# Side-chain replacements in a minibinder against a Chloroflexota C_GCAxxG_C_C family protein

The target is a C_GCAxxG_C_C family protein from Chloroflexota.

Target sequence: MEKSLKAKKRFEETDFSCSQSVFSTLAPDLGMDEENALKIASAFGGGMSRHGEVCGAVTGALMSLGLEFGSASPDNEEKIRIASQKLMHQFKERNGSLLCRELLGYHLIVPEEREKAKESSVFNKVCPLLVKDATELAVKILNKS

Starting minibinder: NPLSPDEQLRENAIAAFHNQREAVRIAAQSGLPSDREAARDAYRRFSREEDKVPLEVDPYRGQ

The two are predicted to dock like this:
Amino acid sequence: MEKSLKAKKRFEETDFSCSQSVFSTLAPDLGMDEENALKIASAFGGGMSRHGEVCGAVTGALMSLGLEFGSASPDNEEKIRIASQKLMHQFKERNGSLLCRELLGYHLIVPEEREKAKESSVFNKVCPLLVKDATELAVKILNKS
Amino acid sequence: NPLSPDEQLRENAIAAFHNQREAVRIAAQSGLPSDREAARDAYRRFSREEDKVPLEVDPYRGQ
Repeated sequence: MEKSLKAKKRFEETDFSCSQSVFSTLAPDLGMDEENALKIASAFGGGMSRHGEVCGAVTGALMSLGLEFGSASPDNEEKIRIASQKLMHQFKERNGSLLCRELLGYHLIVPEEREKAKESSVFNKVCPLLVKDATELAVKILNKS
Repeated sequence: NPLSPDEQLRENAIAAFHNQREAVRIAAQSGLPSDREAARDAYRRFSREEDKVPLEVDPYRGQ
């Protein structure tokens, strides 16, 4: 099964956030176990803990790129910067924005907005597609040679 | 060739989804409340069109 479909199914079939679904799907092949990937990604759902900031699918993809292209050396960051900028640019071109509040049309930190988002089914209709898209973009970048 | 009824429903949902993504882009660029409302309207249209598509040919819910 393609990683993008696996991440989408994981988001649809569990209570994992967008970020957990993307990162936990990609991380094992990149040298990090699933449990630690889930823990690390847990703060990034709802555009960083419901703050409507960067979409969790994007942050989960960025964490995955970090495992492959990142460096523990502070002066060796060119590969991860280029990969990250490419992911963010392509995601924004495809989806119109990077921000959860803009992508969904609801600001989830406001309780009434979150209830409206639930009633509209936007978490069931839009978020899975964002998870699939971010994972697909990340995989293409990871597989480039 | 004319599209079958199911193929037409699938194409309608695809078009509605692309319109919704474009409405999101417009609202993100403008910041205007009217554009945000238009994006919510585009989502409602996408949701209605996608609900009509049989699961077997739904590009967004199928495997």

Every structure and binding outcome described here is computed, and none comes from measurement.

## Arginines of the binder's helices

Round 1 makes the replacement R40I in the binder's second helix. Arg40 hydrogen-bonds to the backbone of target Gly105 and forms a salt bridge with target Glu113. Predicted affinity worsens sharply. The variant has no reliable placement on the target, probably because isoleucine, short and nonpolar, can supply neither interaction.

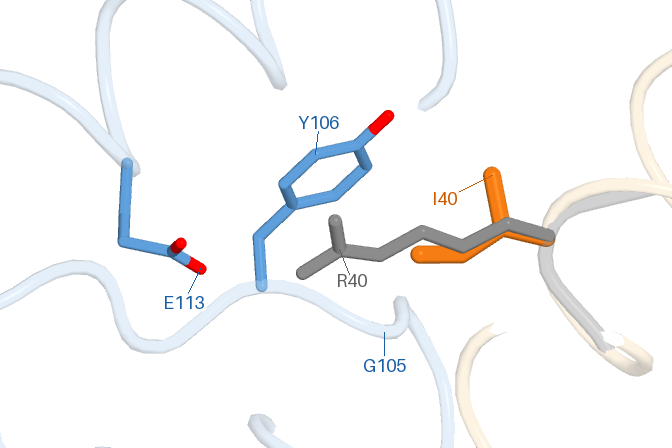
R40I overlaid on the earlier pose near target Gly105, Tyr106 and Glu113, with the old side chain gray, the new one orange and target residues blue. Only one of the repeated predictions is pictured each time, with dashes for its possible hydrogen bonds; a bond that most other predictions lack is treated as absent in the text.

Round 2 tests R21K in the first helix, where Arg21 hydrogen-bonds to the backbone of target Arg94 and both bonds to and rests against target Asn95. For this variant, computed affinity declines steeply, and the binding mode becomes uncertain. Lysine keeps the charge, so the site seems to need the reach or the multiple hydrogen-bond donors of arginine's guanidinium group.

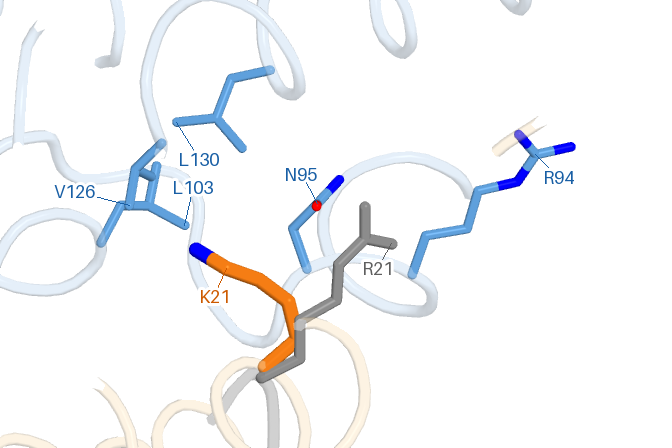
R21K beside target Arg94, Asn95, Leu103, Val126 and Leu130.

Round 3 combines R25L with R40K. Arg25, in the first helix, hydrogen-bonds to the backbones of target Lys92 and Glu93 and lies against Gly96, while Arg40 engages Gly105 and Glu113. Taken together, the replacements are predicted to bind far less tightly than the best design so far. No convincing complex emerges. Leucine cannot donate side-chain hydrogen bonds and lysine may fall short of arginine's partners, but their effects cannot be separated.

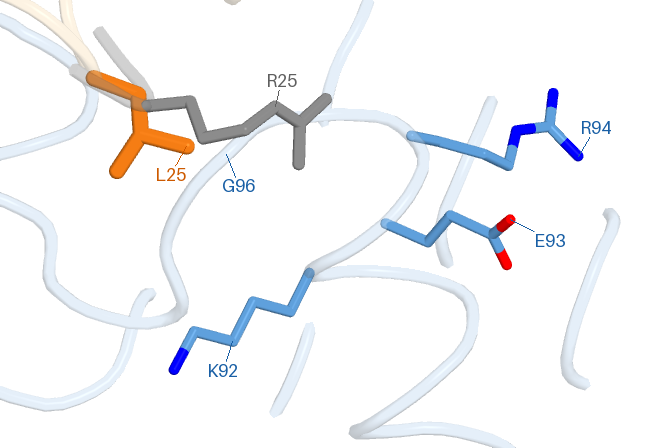
R25L beside target Lys92, Glu93, Arg94 and Gly96.

## The binder's loops

Round 4 introduces Y60F in the loop near the binder's C terminus. Tyr60 rests on target Leu129, and its backbone hydrogen-bonds to target Lys8. Binding is expected to be stronger than that of the best design so far, and Y60F is carried forward. Phe60 keeps both contacts, so they do not explain the gain. A ring without a hydroxyl may simply suit the nonpolar leucine better.

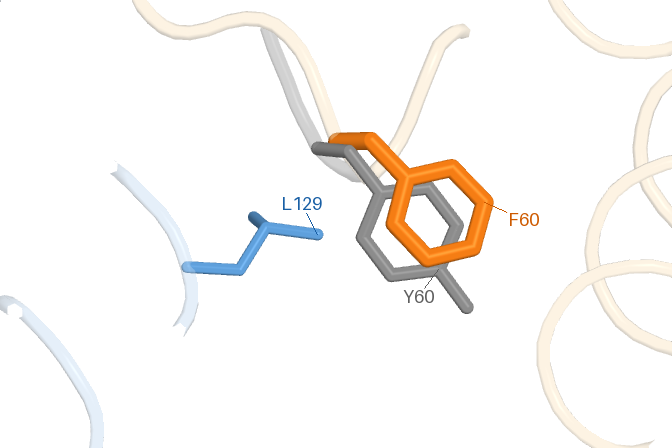
Y60F beside target Leu129.

Round 5 makes G62N in the same loop, where Gly62 only grazes target Lys8. In silico, this looks like a major downgrade in binding, with no dependable pose. So faint a contact explains little, although glycine may allow a backbone conformation that asparagine adopts less readily.

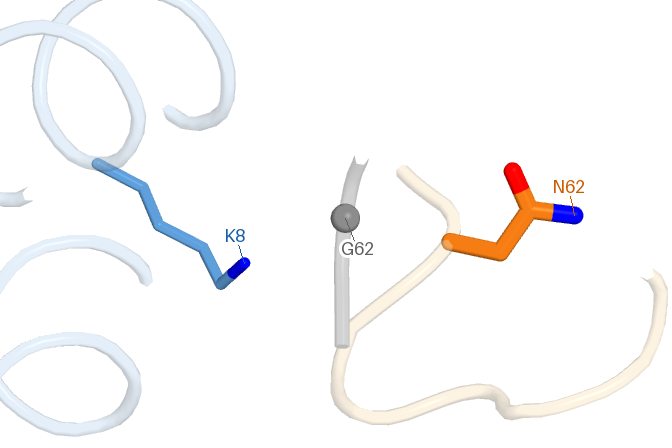
G62N near target Lys8.

Round 6 pairs Q20H with F60L. Gln20, in the first helix, brushes target Leu103, while Phe60 covers Leu129 and bonds through its backbone to Lys8. Predicted affinity falls a long way, and the binder's position is unresolved. Leucine may cover Leu129 less well than a ring does, or histidine may fit poorly near Leu103. Neither replacement is tested separately.

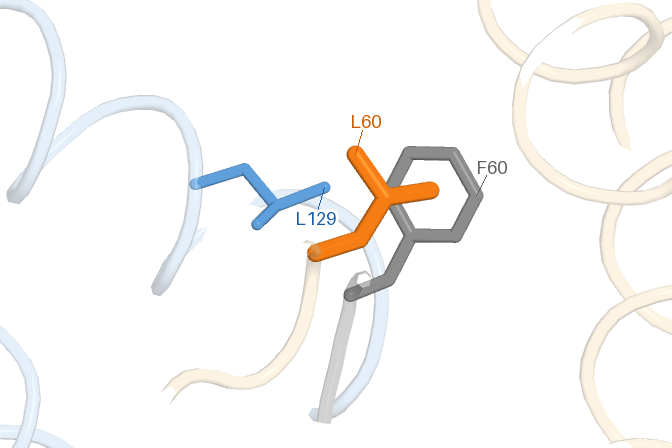
F60L beside target Leu129.

Round 7 tests L32D in the loop between the helices. Leu32 has no lasting contact with the target. The variant's modelled affinity drops greatly, and it finds no clear docking position. Interface contacts cannot account for this, but a charge in place of leucine might disturb the turn that aligns the helices.

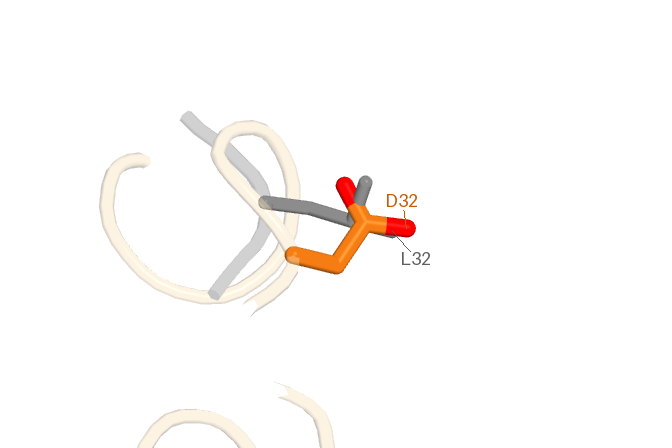
L32D, with no target residue close enough to be drawn.

## The margins of the interface

Round 8 combines E22R and A28R in the first helix. Glu22 makes no sustained target contact, and Ala28 lightly meets target Gly96, Ser97 and Glu102. The pair is predicted to bind much less tightly than the best design so far, and yields no trustworthy complex. Although Glu102 offers an opposite charge, arginine may be too large for position 28. The charge reversal at position 22 could also contribute.

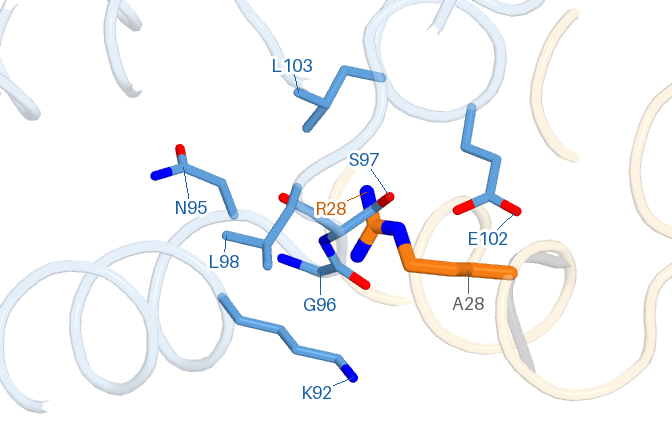
A28R overlaid on the earlier pose near target Gly96, Ser97, Glu102 and their neighbours.

Round 9 introduces P59Y at a binder loop position with no persistent target contact. We would expect far weaker binding than for the best design so far. Tyr59 also stays clear of the target, but contacts shift elsewhere. Binder Phe46 now lies against target Lys125 and the Phe60 backbone bonds to target Lys132, while Arg40 loses its salt bridge with Glu113. Removing the rigid proline may reshape the loop and shift the binder, at a cost the new contacts do not repay.

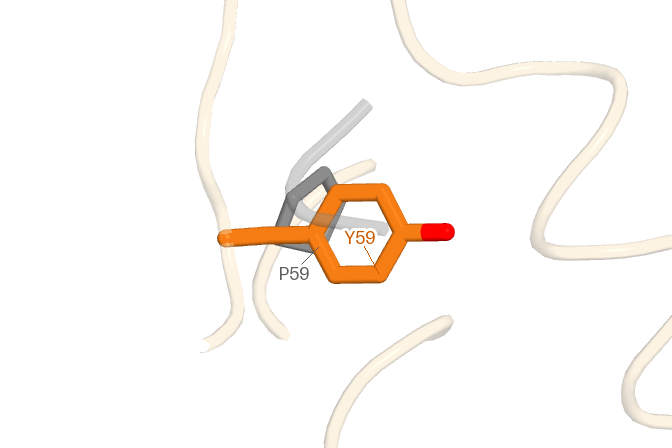
P59Y, with no target residue near enough to be shown.

Round 10 makes R10E in the first helix, where Arg10 does not regularly meet the target. Computationally, binding looks much poorer, and no pose is well supported. No lost target contact explains this, though reversing the charge could upset the binder's internal electrostatics.

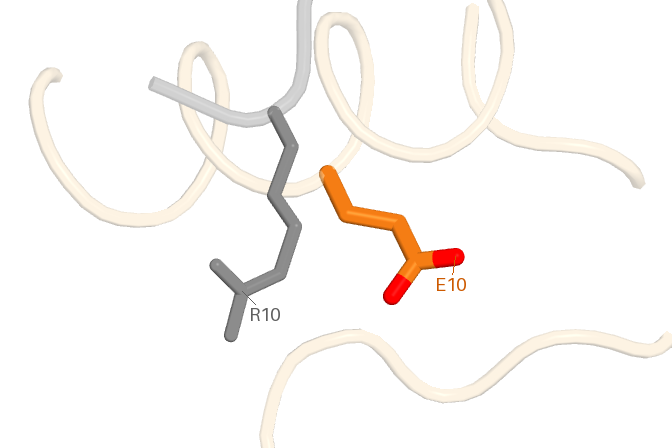
R10E, with no target residue in drawing range.

## The face of the second helix

Round 11 pairs R40M with D51Q. Arg40 bonds to target Gly105 and Glu113 and here also leans on target Tyr106, while binder Asp51 forms a salt bridge with target Lys125. Predicted affinity worsens markedly, leaving the complex ill defined. Both replacements are neutral, so the loss of either salt bridge, or both, could be responsible.

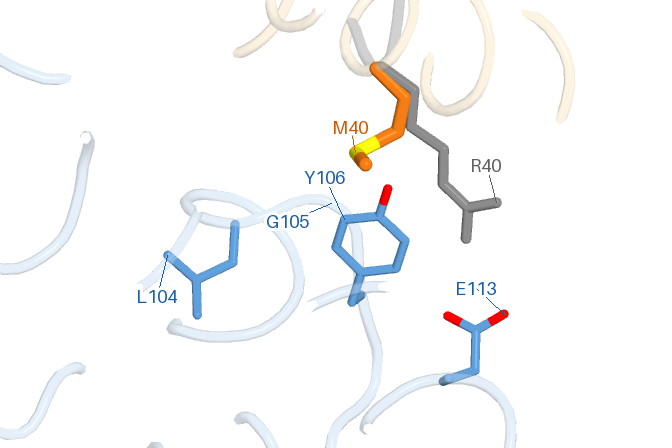
R40M overlaid on the earlier pose near target Leu104, Gly105, Tyr106 and Glu113.

Round 12 combines Y43L and E50Y. Binder Tyr43 hydrogen-bonds to the backbones of target Ser120, Ser121 and Val122, and nestles against Ser120, Val122, Lys125 and Val126. Binder Glu50 forms a salt bridge with Lys125. For this variant, computed affinity declines heavily, and no placement is convincing. Leucine lacks the ring and hydroxyl, and the new tyrosine lacks the negative charge, so either change is a plausible cause.

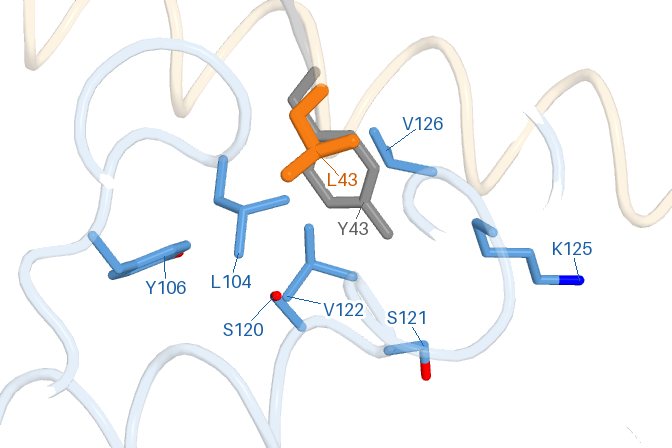
Y43L among target Ser120, Ser121, Val122, Lys125, Val126 and nearby residues.

## The face of the first helix

Round 13 tests F17S. Binder Phe17 sits against target Leu129, the residue that Phe60 also covers. On its own, F17S is predicted to bind far less tightly than the best design so far. The binder no longer docks reliably, presumably because a small polar serine leaves this hydrophobic surface poorly covered.

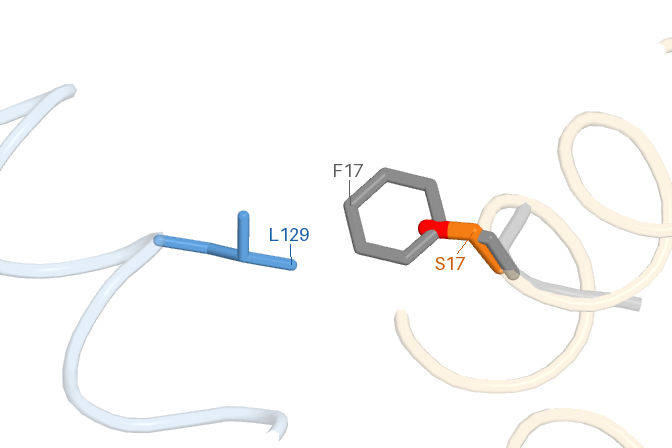
F17S beside target Leu129.

Round 14 makes A28L, where the binder's alanine skims target Gly96, Ser97 and Glu102. Binding is expected to be much weaker, and the pose is uncertain. Leucine adds bulk without charge, which suggests that the helix passes too close to the target here to accept a larger side chain.

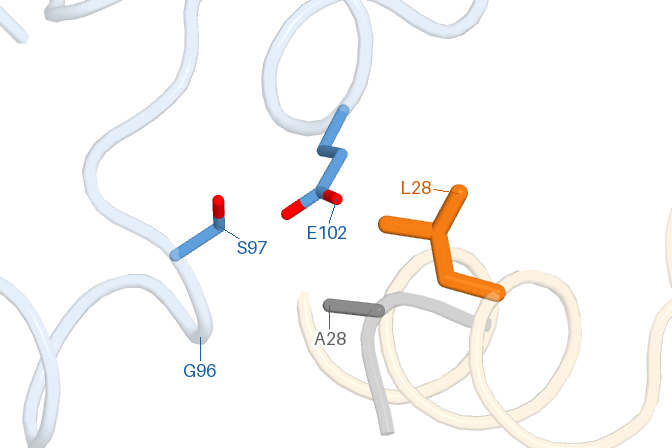
A28L beside target Gly96, Ser97 and Glu102.

Round 15 combines R25A and A28K. Arg25 bonds to the backbones of target Lys92 and Glu93 and rests on Gly96, with Ala28 just reaching the adjoining surface. In silico, binding looks severely diminished, with no settled arrangement of the two proteins. The result fits crowding at position 28, but the loss of Arg25's hydrogen bonds could equally explain it.

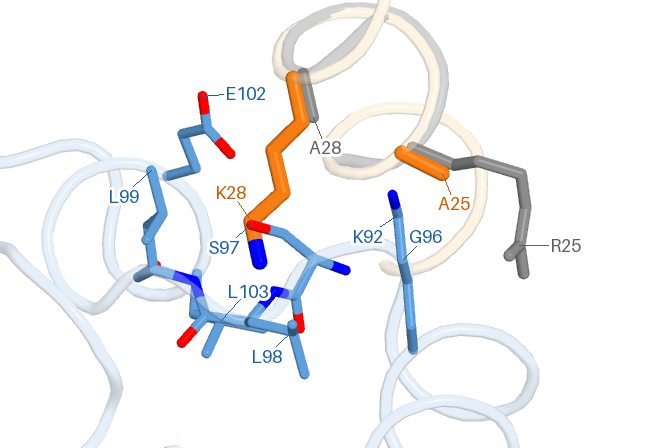
R25A and A28K overlaid on the earlier pose near target Lys92, Gly96, Ser97, Glu102 and their neighbours.

Round 16 introduces R21L. In the best design so far, Arg21 hydrogen-bonds to target Asn95 and lies against it. Predicted affinity worsens greatly, and no credible pose remains. As neither lysine nor leucine substitutes, charge alone and nonpolar packing alone both appear insufficient.

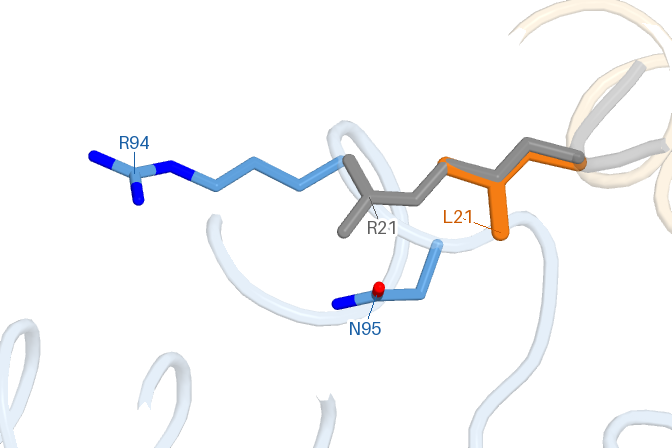
R21L overlaid on the earlier pose near target Arg94 and Asn95.

## The middle of both helices

Round 17 pairs Q20F with R44E. Gln20 makes only glancing contact with target Leu103, and Arg44, in the second helix, has no stable target partner. For this variant, computed affinity improves greatly, and both replacements are carried forward. Phe20 packs against target Val126, while Glu44 remains out of contact. Added hydrophobic burial is a likely reason, but a negative charge on the helix facing Lys125 could also help, and neither replacement is isolated.

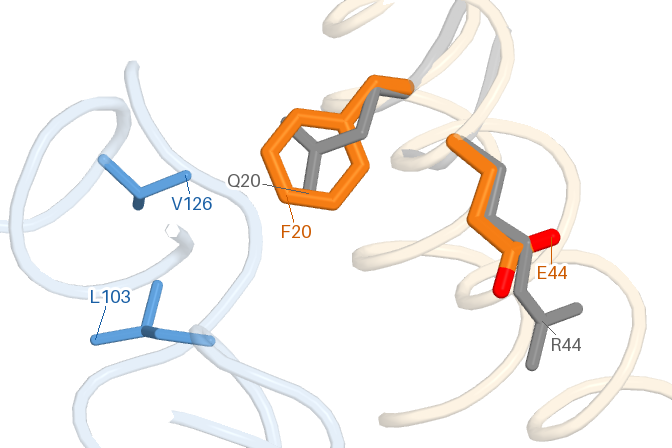
The Q20F and R44E variant, shown with target Leu103 and Val126.

Round 18 tests Y43H. Tyr43 bonds to the target backbone from Ser120 to Val122 and fits against Ser120, Val122, Lys125 and Val126. Taken alone, this replacement is predicted to bind much less tightly than the best design so far, and its placement is unreliable. Histidine is aromatic and can hydrogen-bond, but is probably too short to reach that backbone while filling the same space.

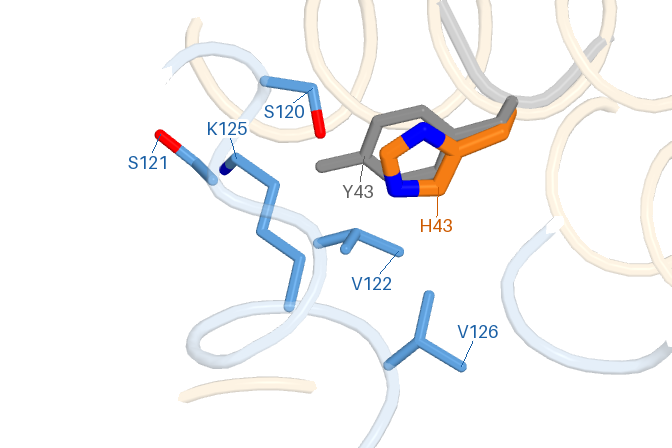
Y43H overlaid on the earlier pose near target Ser120, Ser121, Val122, Lys125 and Val126.

## What the target wants from a binder

The best design overall comes from round 17 and carries Q20F, R44E and Y60F. It has a confidently modelled interface and is predicted to bind far more strongly than the starting design.

Final minibinder: NPLSPDEQLRENAIAAFHNFREAVRIAAQSGLPSDREAARDAYERFSREEDKVPLEVDPFRGQ

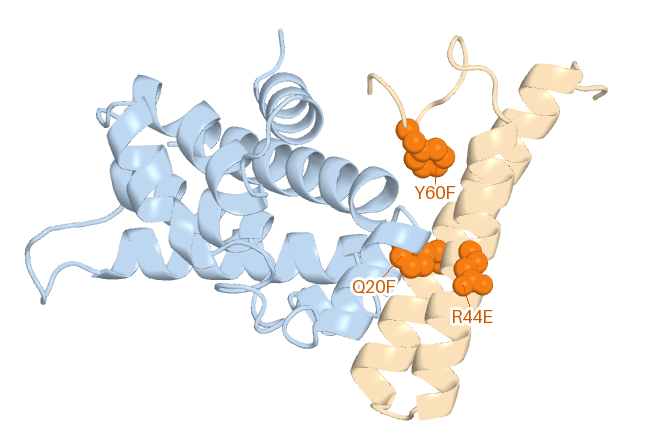
The whole final complex, with the target pale blue, the binder pale orange and the side chains that differ from the start as orange spheres.

The predictions favor hydrophobic cover for the target's nonpolar residues, with binder Phe17 and Phe60 on Leu129, Phe20 on Val126 and Val24 on Leu103. Position 43 favors tyrosine, which combines packing with hydrogen bonds to the backbone of target residues 120 to 122.

At the polar sites, they favor arginine. In the final model, binder Arg21 meets target Asn95 and the Arg94 backbone and forms a salt bridge with Asp133, while Arg40 engages Gly105, Tyr106 and Glu113. Arg25 bonds to the target's Glu93 backbone, and binder Glu50 and Asp51 pair with target Lys125, which Ser47 also touches. The case for keeping Arg25 and these acidic residues is less direct, since they change only in combinations, and Val24 and Ser47 are never varied.

The predictions disfavor shortening the binder's Phe17, Arg21, Arg40 or Tyr43, and enlarging Ala28. They also favor retaining Arg10, Leu32, Pro59 and Gly62, which have little or no target contact but may hold the binder in the shape this surface requires.